Researcher: How does a binder grip a helical surface that runs from acidic side chains, through a partly polar middle, to a greasy patch of leucine and methionine? That is the problem posed by this ribbon-helix-helix domain-containing protein from Bacilli.

The target is: MKKRINVYIPEALHNDIKDYLVDNQEFKTISEMVSVLLRRYIDNEEVLEESKIAQIEKDLKATNRHSRILMQQMTTLLKKQDAVPTDLYKDSYFYKKAVEIIDDDFKNKKMNHKPVEDRKENKQTTDDIFKNIYG

The starting minibinder is: SKEIIKMIKDFFKKQDEALKKLKEMLKKASPKNKAKLQAIIERNQRLIEQQDILYDLVKKKLQ

Structure prediction before any mutation:
């Protein structure tokens, strides 16, 4: 199914298009040229967007991996008697408690559709976490 | 321990900058990529929030 569009272009561009069609034989009509080139532009923008997303995700994965390694080192340094060397930070009580707090907050945000700009507003305080852990 | 804390803060800054870029891309994303961007943003926000809580606990214990 074809749809008609009407556009105004500068006279110089129109003349250049006509010269291009004569010189290059790639397209037989202006309609064909416009259709193919607009399709290529749209597809190329999506490919560029996908490439940017992939690069940012790769950088985030590397940064998350480094942060996880540092958090493991800090968990090991947090000396409470009986810290077993085989405990991963993800298995620690501190990490599991933090996950519970975030999961509860995330459920509230999904129900309310609240903007994510204010990271502090829904954060449980450090003192609240310590009371649950130690006391 | 000051060097490790500085490294963690540098990683947090990089995470925040990347997340900000993804949020800006979401505003003008193609329909094909919107769902993927939202999933990436949500997963990394959750990781960052967990890291913030653990960082505050670690910082408080180290004084």
């Amino acid at each position: 199914m074809k749809k008609r569009i009407n556009v105004y272009i500068p006279e110089a561009l129109h003349n250049d298009i006509k010269d291009y069609l004569v010189d290059n034989q790639e397209f037989k009509t202006i309609s064909e040229m416009v259709s193919v080139l607009l399709r290529r532009y749209i597809d190329n923008e999506e490919v560029l967007e996908e490439s940017k997303i992939a690069q940012i995700e790769k950088d985030l994965k590397a940064t998350n991996r480094h942060s996880r390694i540092l958090m493991q080192q800090m968990t090991t340094l947090l000396k409470k008697q009986d810290a077993v060397p085989t405990d991963l930070y993800k298995d620690s009580y501190f990490y599991k408690k933090a996950v519970e707090i975030i999961d509860d907050d995330f459920k509230n945000k999904k129900m309310n559709h609240k903007p994510v700009e204010d990271r502090k507003e829904n954060k449980q305080t450090t003192d609240d976490i310590f009371k649950n852990i130690y006391g | 321990s000051k060097e490790i804390i500085k490294m963690i803060k540098d990683f947090f800054k990089k995470q925040d900058e990347a997340l900000k870029k993804l949020k800006e891309m979401l505003k003008k994303a193609s329909p094909k990529n919107k769902a993927k961007l939202q999933a990436i943003i949500e997963r990394n926000q959750r990781l960052i929030e967990q890291q913030d809580i653990l960082y505050d606990l670690v910082k408080k214990k180290l004084q």

Modeller: The binder lays two helices along that surface. All structures and binding effects here are computed, not measured. Each design is compared with the reference, the best one so far.

Researcher: What about changing the binder's N to D at position 33, R to K at 46, L to I at 57 and K to L at 61?

Modeller: Predicted binding is reduced. No reliable pose emerges, so the cause is uncertain, but N33 hydrogen-bonds to target E49, which aspartate might repel.

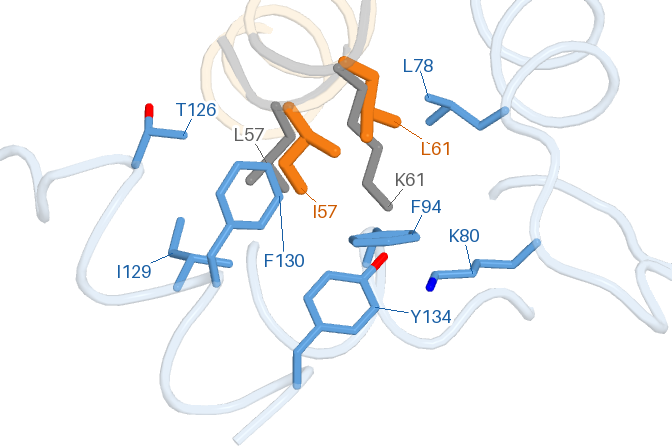
K to L at 61 and L to I at 57, overlaid on the reference pose near target L78 and F94, with old side chains gray, new ones orange and target residues blue. Dashes in these pictures mark polar contacts in a single prediction; the text goes by what most predictions agree on, which may be fewer bonds.

Researcher: Q to M at position 50 and D to K at 52?

Modeller: Predicted binding is unchanged. M50 settles against target Y95, A98, V99 and I102, while position 52 loses its salt bridge to target R119. The effects may cancel.

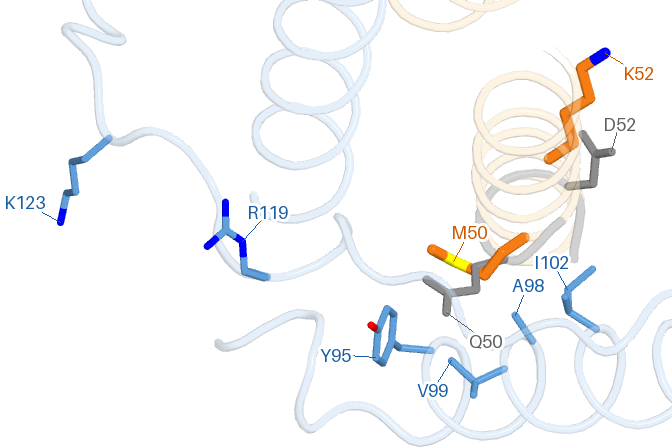
Q to M at 50 and D to K at 52, with target Y95, I102 and R119.

Researcher: N to K at position 44, in the second helix?

Modeller: That is expected to hurt. N44 touches target L60 and hydrogen-bonds to target N64. The variant cannot be placed reliably; perhaps a charge suits this spot less than an amide.

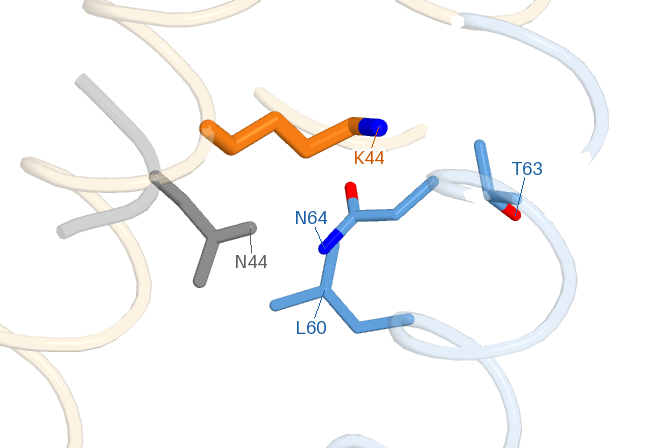
N to K at 44, with target L60, T63 and N64.

Researcher: L to F at position 57?

Modeller: It is predicted to be neutral. Either side chain rests on target F94, so the ring apparently adds little.

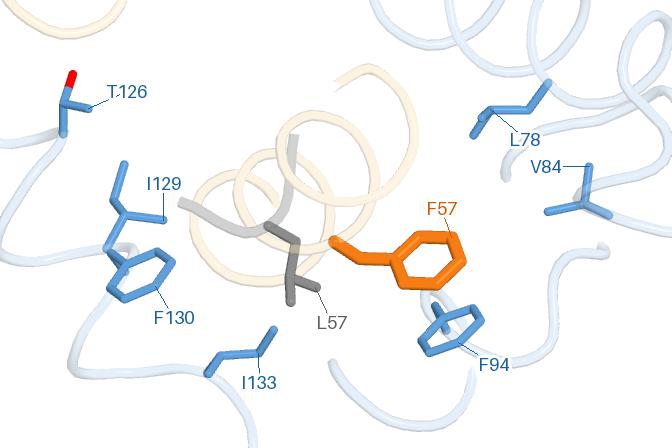
L to F at 57, with target L78 and F94.

Researcher: N to Q at position 44?

Modeller: Predicted binding is improved, and this becomes the reference. Glutamine keeps the contact with target L60 and the hydrogen bond to N64. The binder shifts, so the longer amide may allow a better fit.

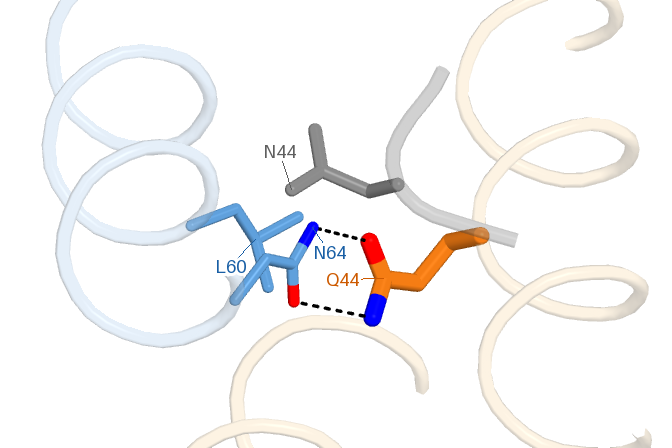
N to Q at 44, with target L60 and N64.

Researcher: F to Y at position 12, K to S at 28, L to F at 37 and Q to R at 50?

Modeller: The modelled interaction gets weaker. F37 reaches target E49 as well as I53, but the first helix loses packing at positions 15, 18 and 21. Added bulk may displace it, though no change is isolated.

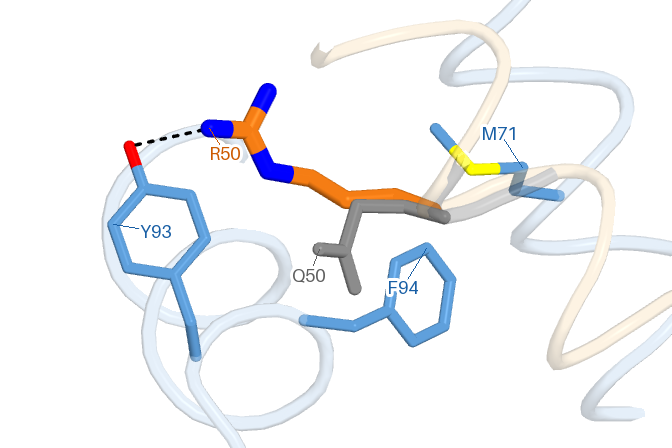
Q to R at 50, with target M71, Y93 and F94.

Researcher: K to G at position 36?

Modeller: This is predicted to weaken binding. K36 only grazes target I53 and E57, so its contacts explain little. Flexible glycine may destabilize the second helix.

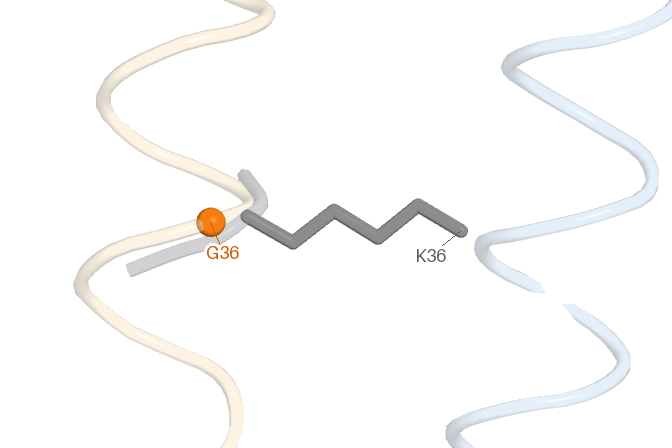
K to G at 36, with no target residue close enough to draw.

Researcher: D to Y at position 16 and N to A at 33?

Modeller: The pair is predicted to be deleterious. Y16 finds target T126, D127 and F130, but gives up the salt bridge to R119, and A33 cannot keep the hydrogen bond to target E49. Those polar losses may outweigh the new packing.

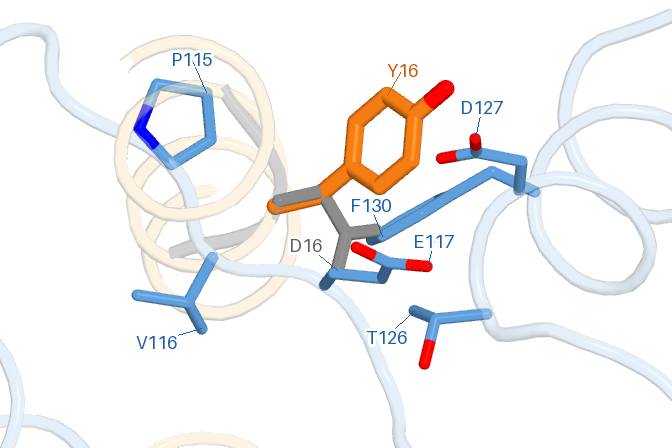
D to Y at 16, with target T126, D127 and F130.

Researcher: K to L at position 61 alone?

Modeller: Predicted binding stays about the same. Contact with target L78 disappears, suggesting that this position contributes little.

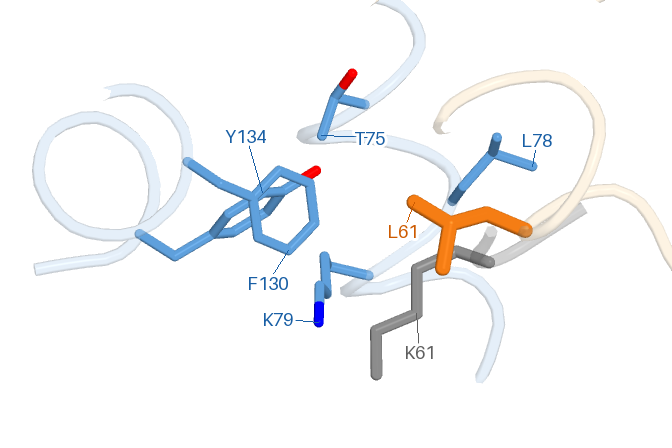
K to L at 61, with target T75, L78 and K79.

Researcher: Q to E at position 50 and L to M at 57?

Modeller: The expected effect is neutral. E50 hydrogen-bonds to target Y95 and M57 meets target L78 and F94, but the first helix loses hydrophobic contacts, possibly offsetting the gain.

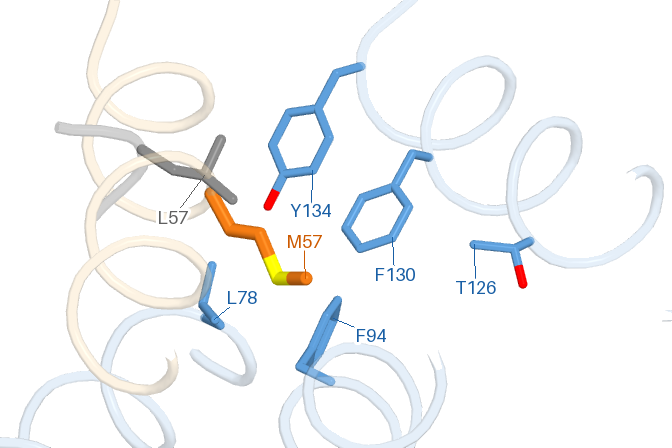
L to M at 57, with target L78 and F94.

Researcher: L to D at position 37 and L to R at 47?

Modeller: Predicted binding is greatly reduced, with no dependable pose. L37 covers target I53, and L47 lies near target N64. Burying charges there is probably costly, though either change could dominate.

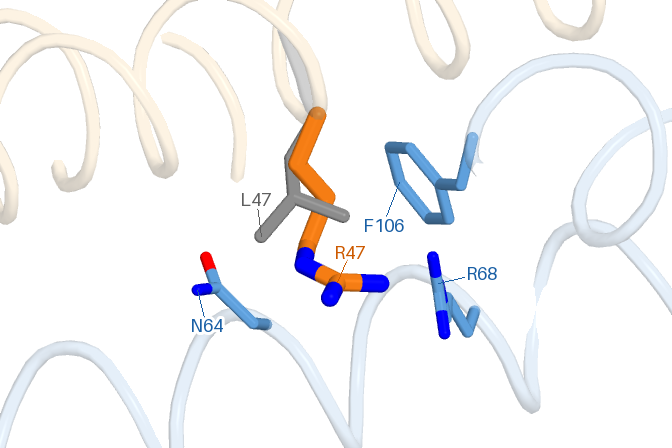
L to R at 47, overlaid on the reference pose near target N64 and R68.

Researcher: A to Q at position 18 and L to I at 47?

Modeller: The modelled interaction gets stronger, and both join the reference. Q18 keeps alanine's contact with target L60 and adds a hydrogen bond to T63. I47 sits against target N64, which leucine only brushes. Either may help fill the partly polar middle.

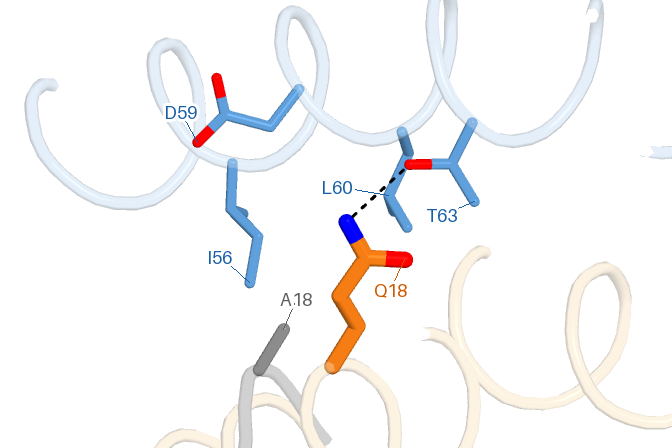
A to Q at 18, with target L60 and T63.

Researcher: I to S at position 4, F to V at 12, E to A at 17 and N to E at 33?

Modeller: Together they are expected to hurt. E33 is the likeliest cause, since the other positions make little contact. It puts negative charge beside target E50, and both it and the binder's loop residue S30 lose their hydrogen bonds to target E49.

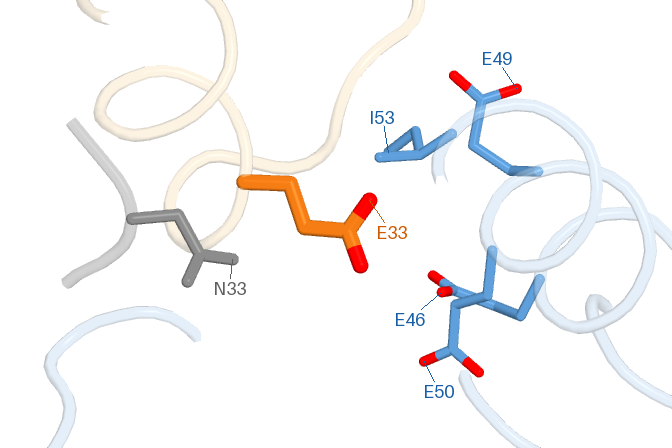
N to E at 33, with target E49, E50 and I53.

Researcher: I to V at position 8, F to Q at 12, L to F at 54 and L to H at 62?

Modeller: These leave predicted binding unchanged. F54 extends from target M71 and M74 to F94 and Y95, and Q12 hydrogen-bonds to target T126. The contacts do not explain the lack of benefit.

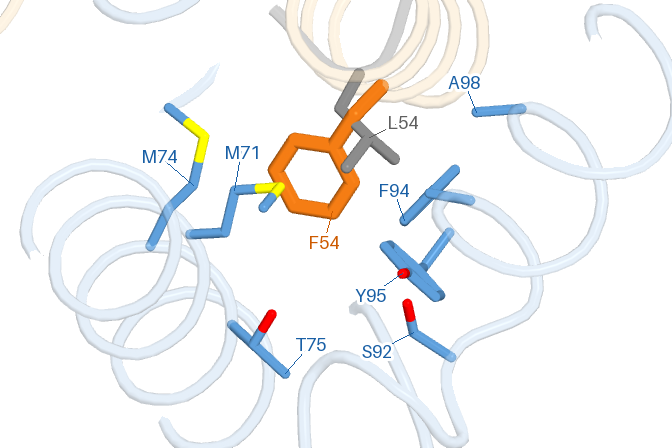
L to F at 54, with target M71, M74, F94 and Y95.

Researcher: L to M at position 57 by itself?

Modeller: The modelled interaction holds steady. Methionine keeps target L78 but lets go of I129 and F130, which therefore seem dispensable.

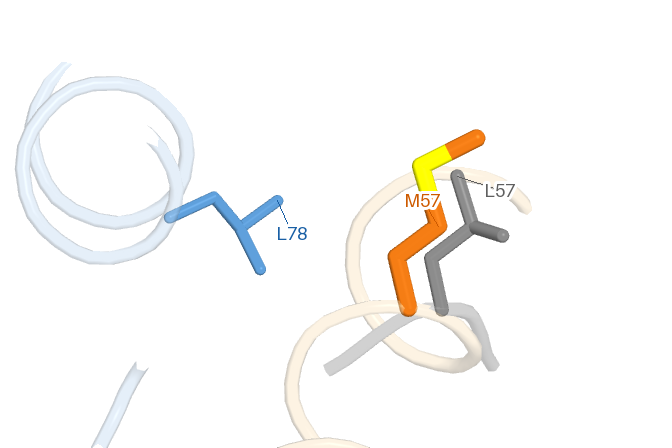
L to M at 57, with target L78.

Researcher: And L to M at position 57 with I to L at 4?

Modeller: That is also predicted to be neutral. M57 adds target F94 to leucine's partners, while position 4, previously free, only skims target Q73.

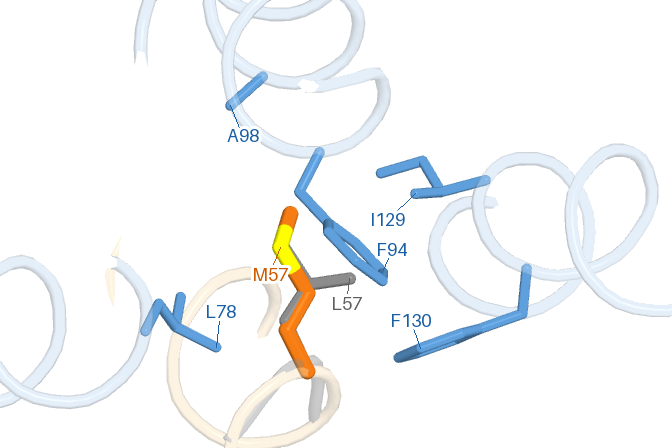
L to M at 57, with target L78, F94, I129 and F130.

Researcher: I to L at position 4, F to K at 12, K to R at 36 and Q to F at 51?

Modeller: This design is predicted to strengthen binding, so all four enter the reference. F51 trades a hydrogen bond to target S67 for packing across S67, L70, M71 and M74. L4 meets target Q73 and M74, R36 preserves the salt bridge to target E57, and K12 has no lasting partner. A ring on the greasy patch is a plausible cause, but is not isolated.

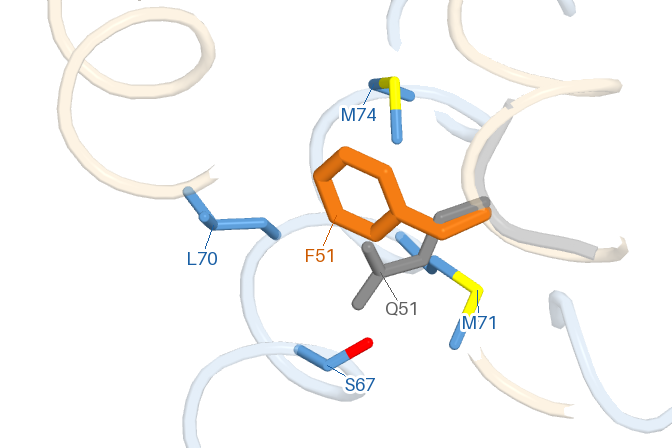
Q to F at 51, with target S67, L70, M71 and M74.

Researcher: F to T at position 11 and E to Q at 49?

Modeller: No real difference in binding is expected. T11 retains target S67 and L70 but loses T63 and H66; new hydrogen bonds from binder Q15 and Q18 may compensate. Position 49 stays off the interface.

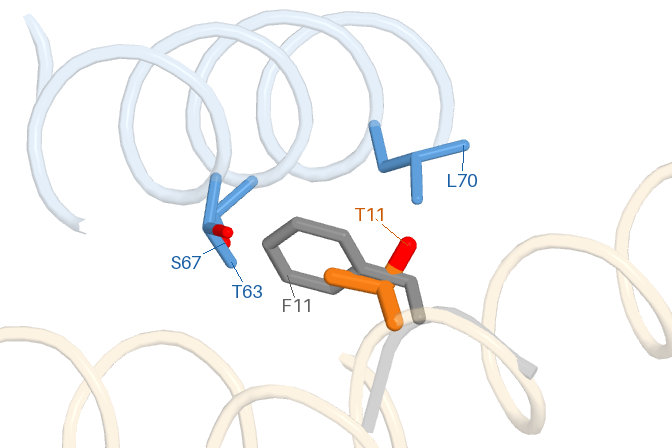
F to T at 11, with target T63, S67 and L70.

Researcher: L to T at position 4, R to Y at 36, L to F at 37 and F to V at 51?

Modeller: The modelled interaction gets much weaker, and no trustworthy pose remains. Likely contributors are smaller side chains facing target M74, no charge to pair with target E57, and crowding at target I53.

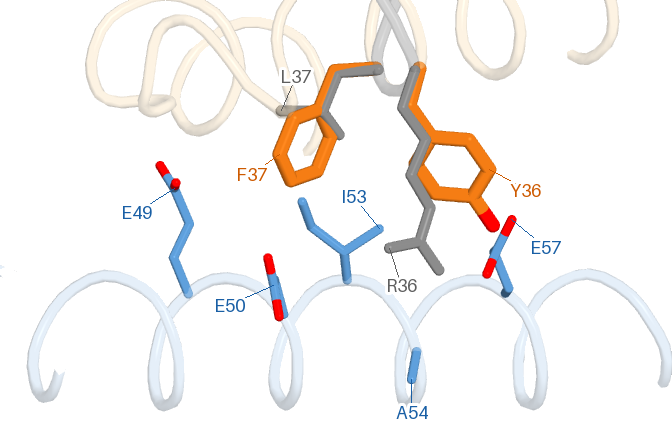
R to Y at 36 and L to F at 37, overlaid on the reference pose near target I53 and E57.

Researcher: Which design is best overall?

Modeller: The one carrying L4, K12, Q18, R36, Q44, I47 and F51. Its predicted binding is far better than the start's, with moderate confidence in the interface.

Its sequence is: SKELIKMIKDFKKKQDEQLKKLKEMLKKASPKNKARLQAIIERQQRIIEQFDILYDLVKKKLQ

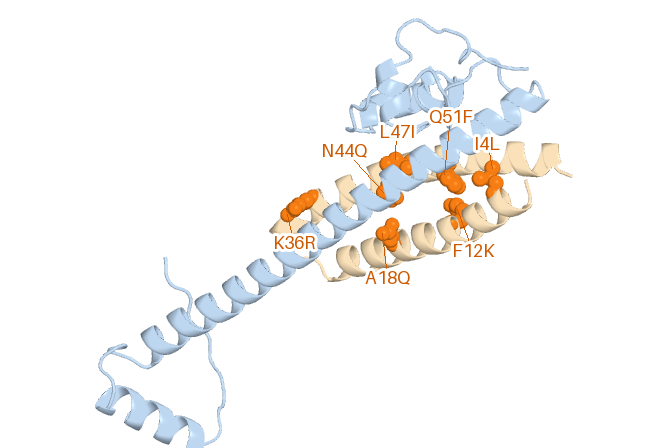
The final complex, with the target pale blue, the binder pale orange and changed side chains as orange spheres.

Researcher: What does this target want from a binder?

Modeller: At the acidic end, the predictions favor neutral hydrogen-bond donors, S30 and N33, facing target E49, positive residues at 32 and 36 facing target E50 and E57, and leucine at 37 against target I53. In the middle, they favor glutamines at 18 and 44, which cover target L60 while bonding to T63 and N64, with binder I47 alongside. On the greasy patch around target M74, they favor hydrophobic binder residues: L4, F51, L54 and V58.

Varying binder positions 57 and 61, or reaching toward target Y95, brings no predicted gain. The predictions argue against lysine at 44 and glycine at 36 and, from combined changes only, against replacing N33 or putting a charge or a ring at 37.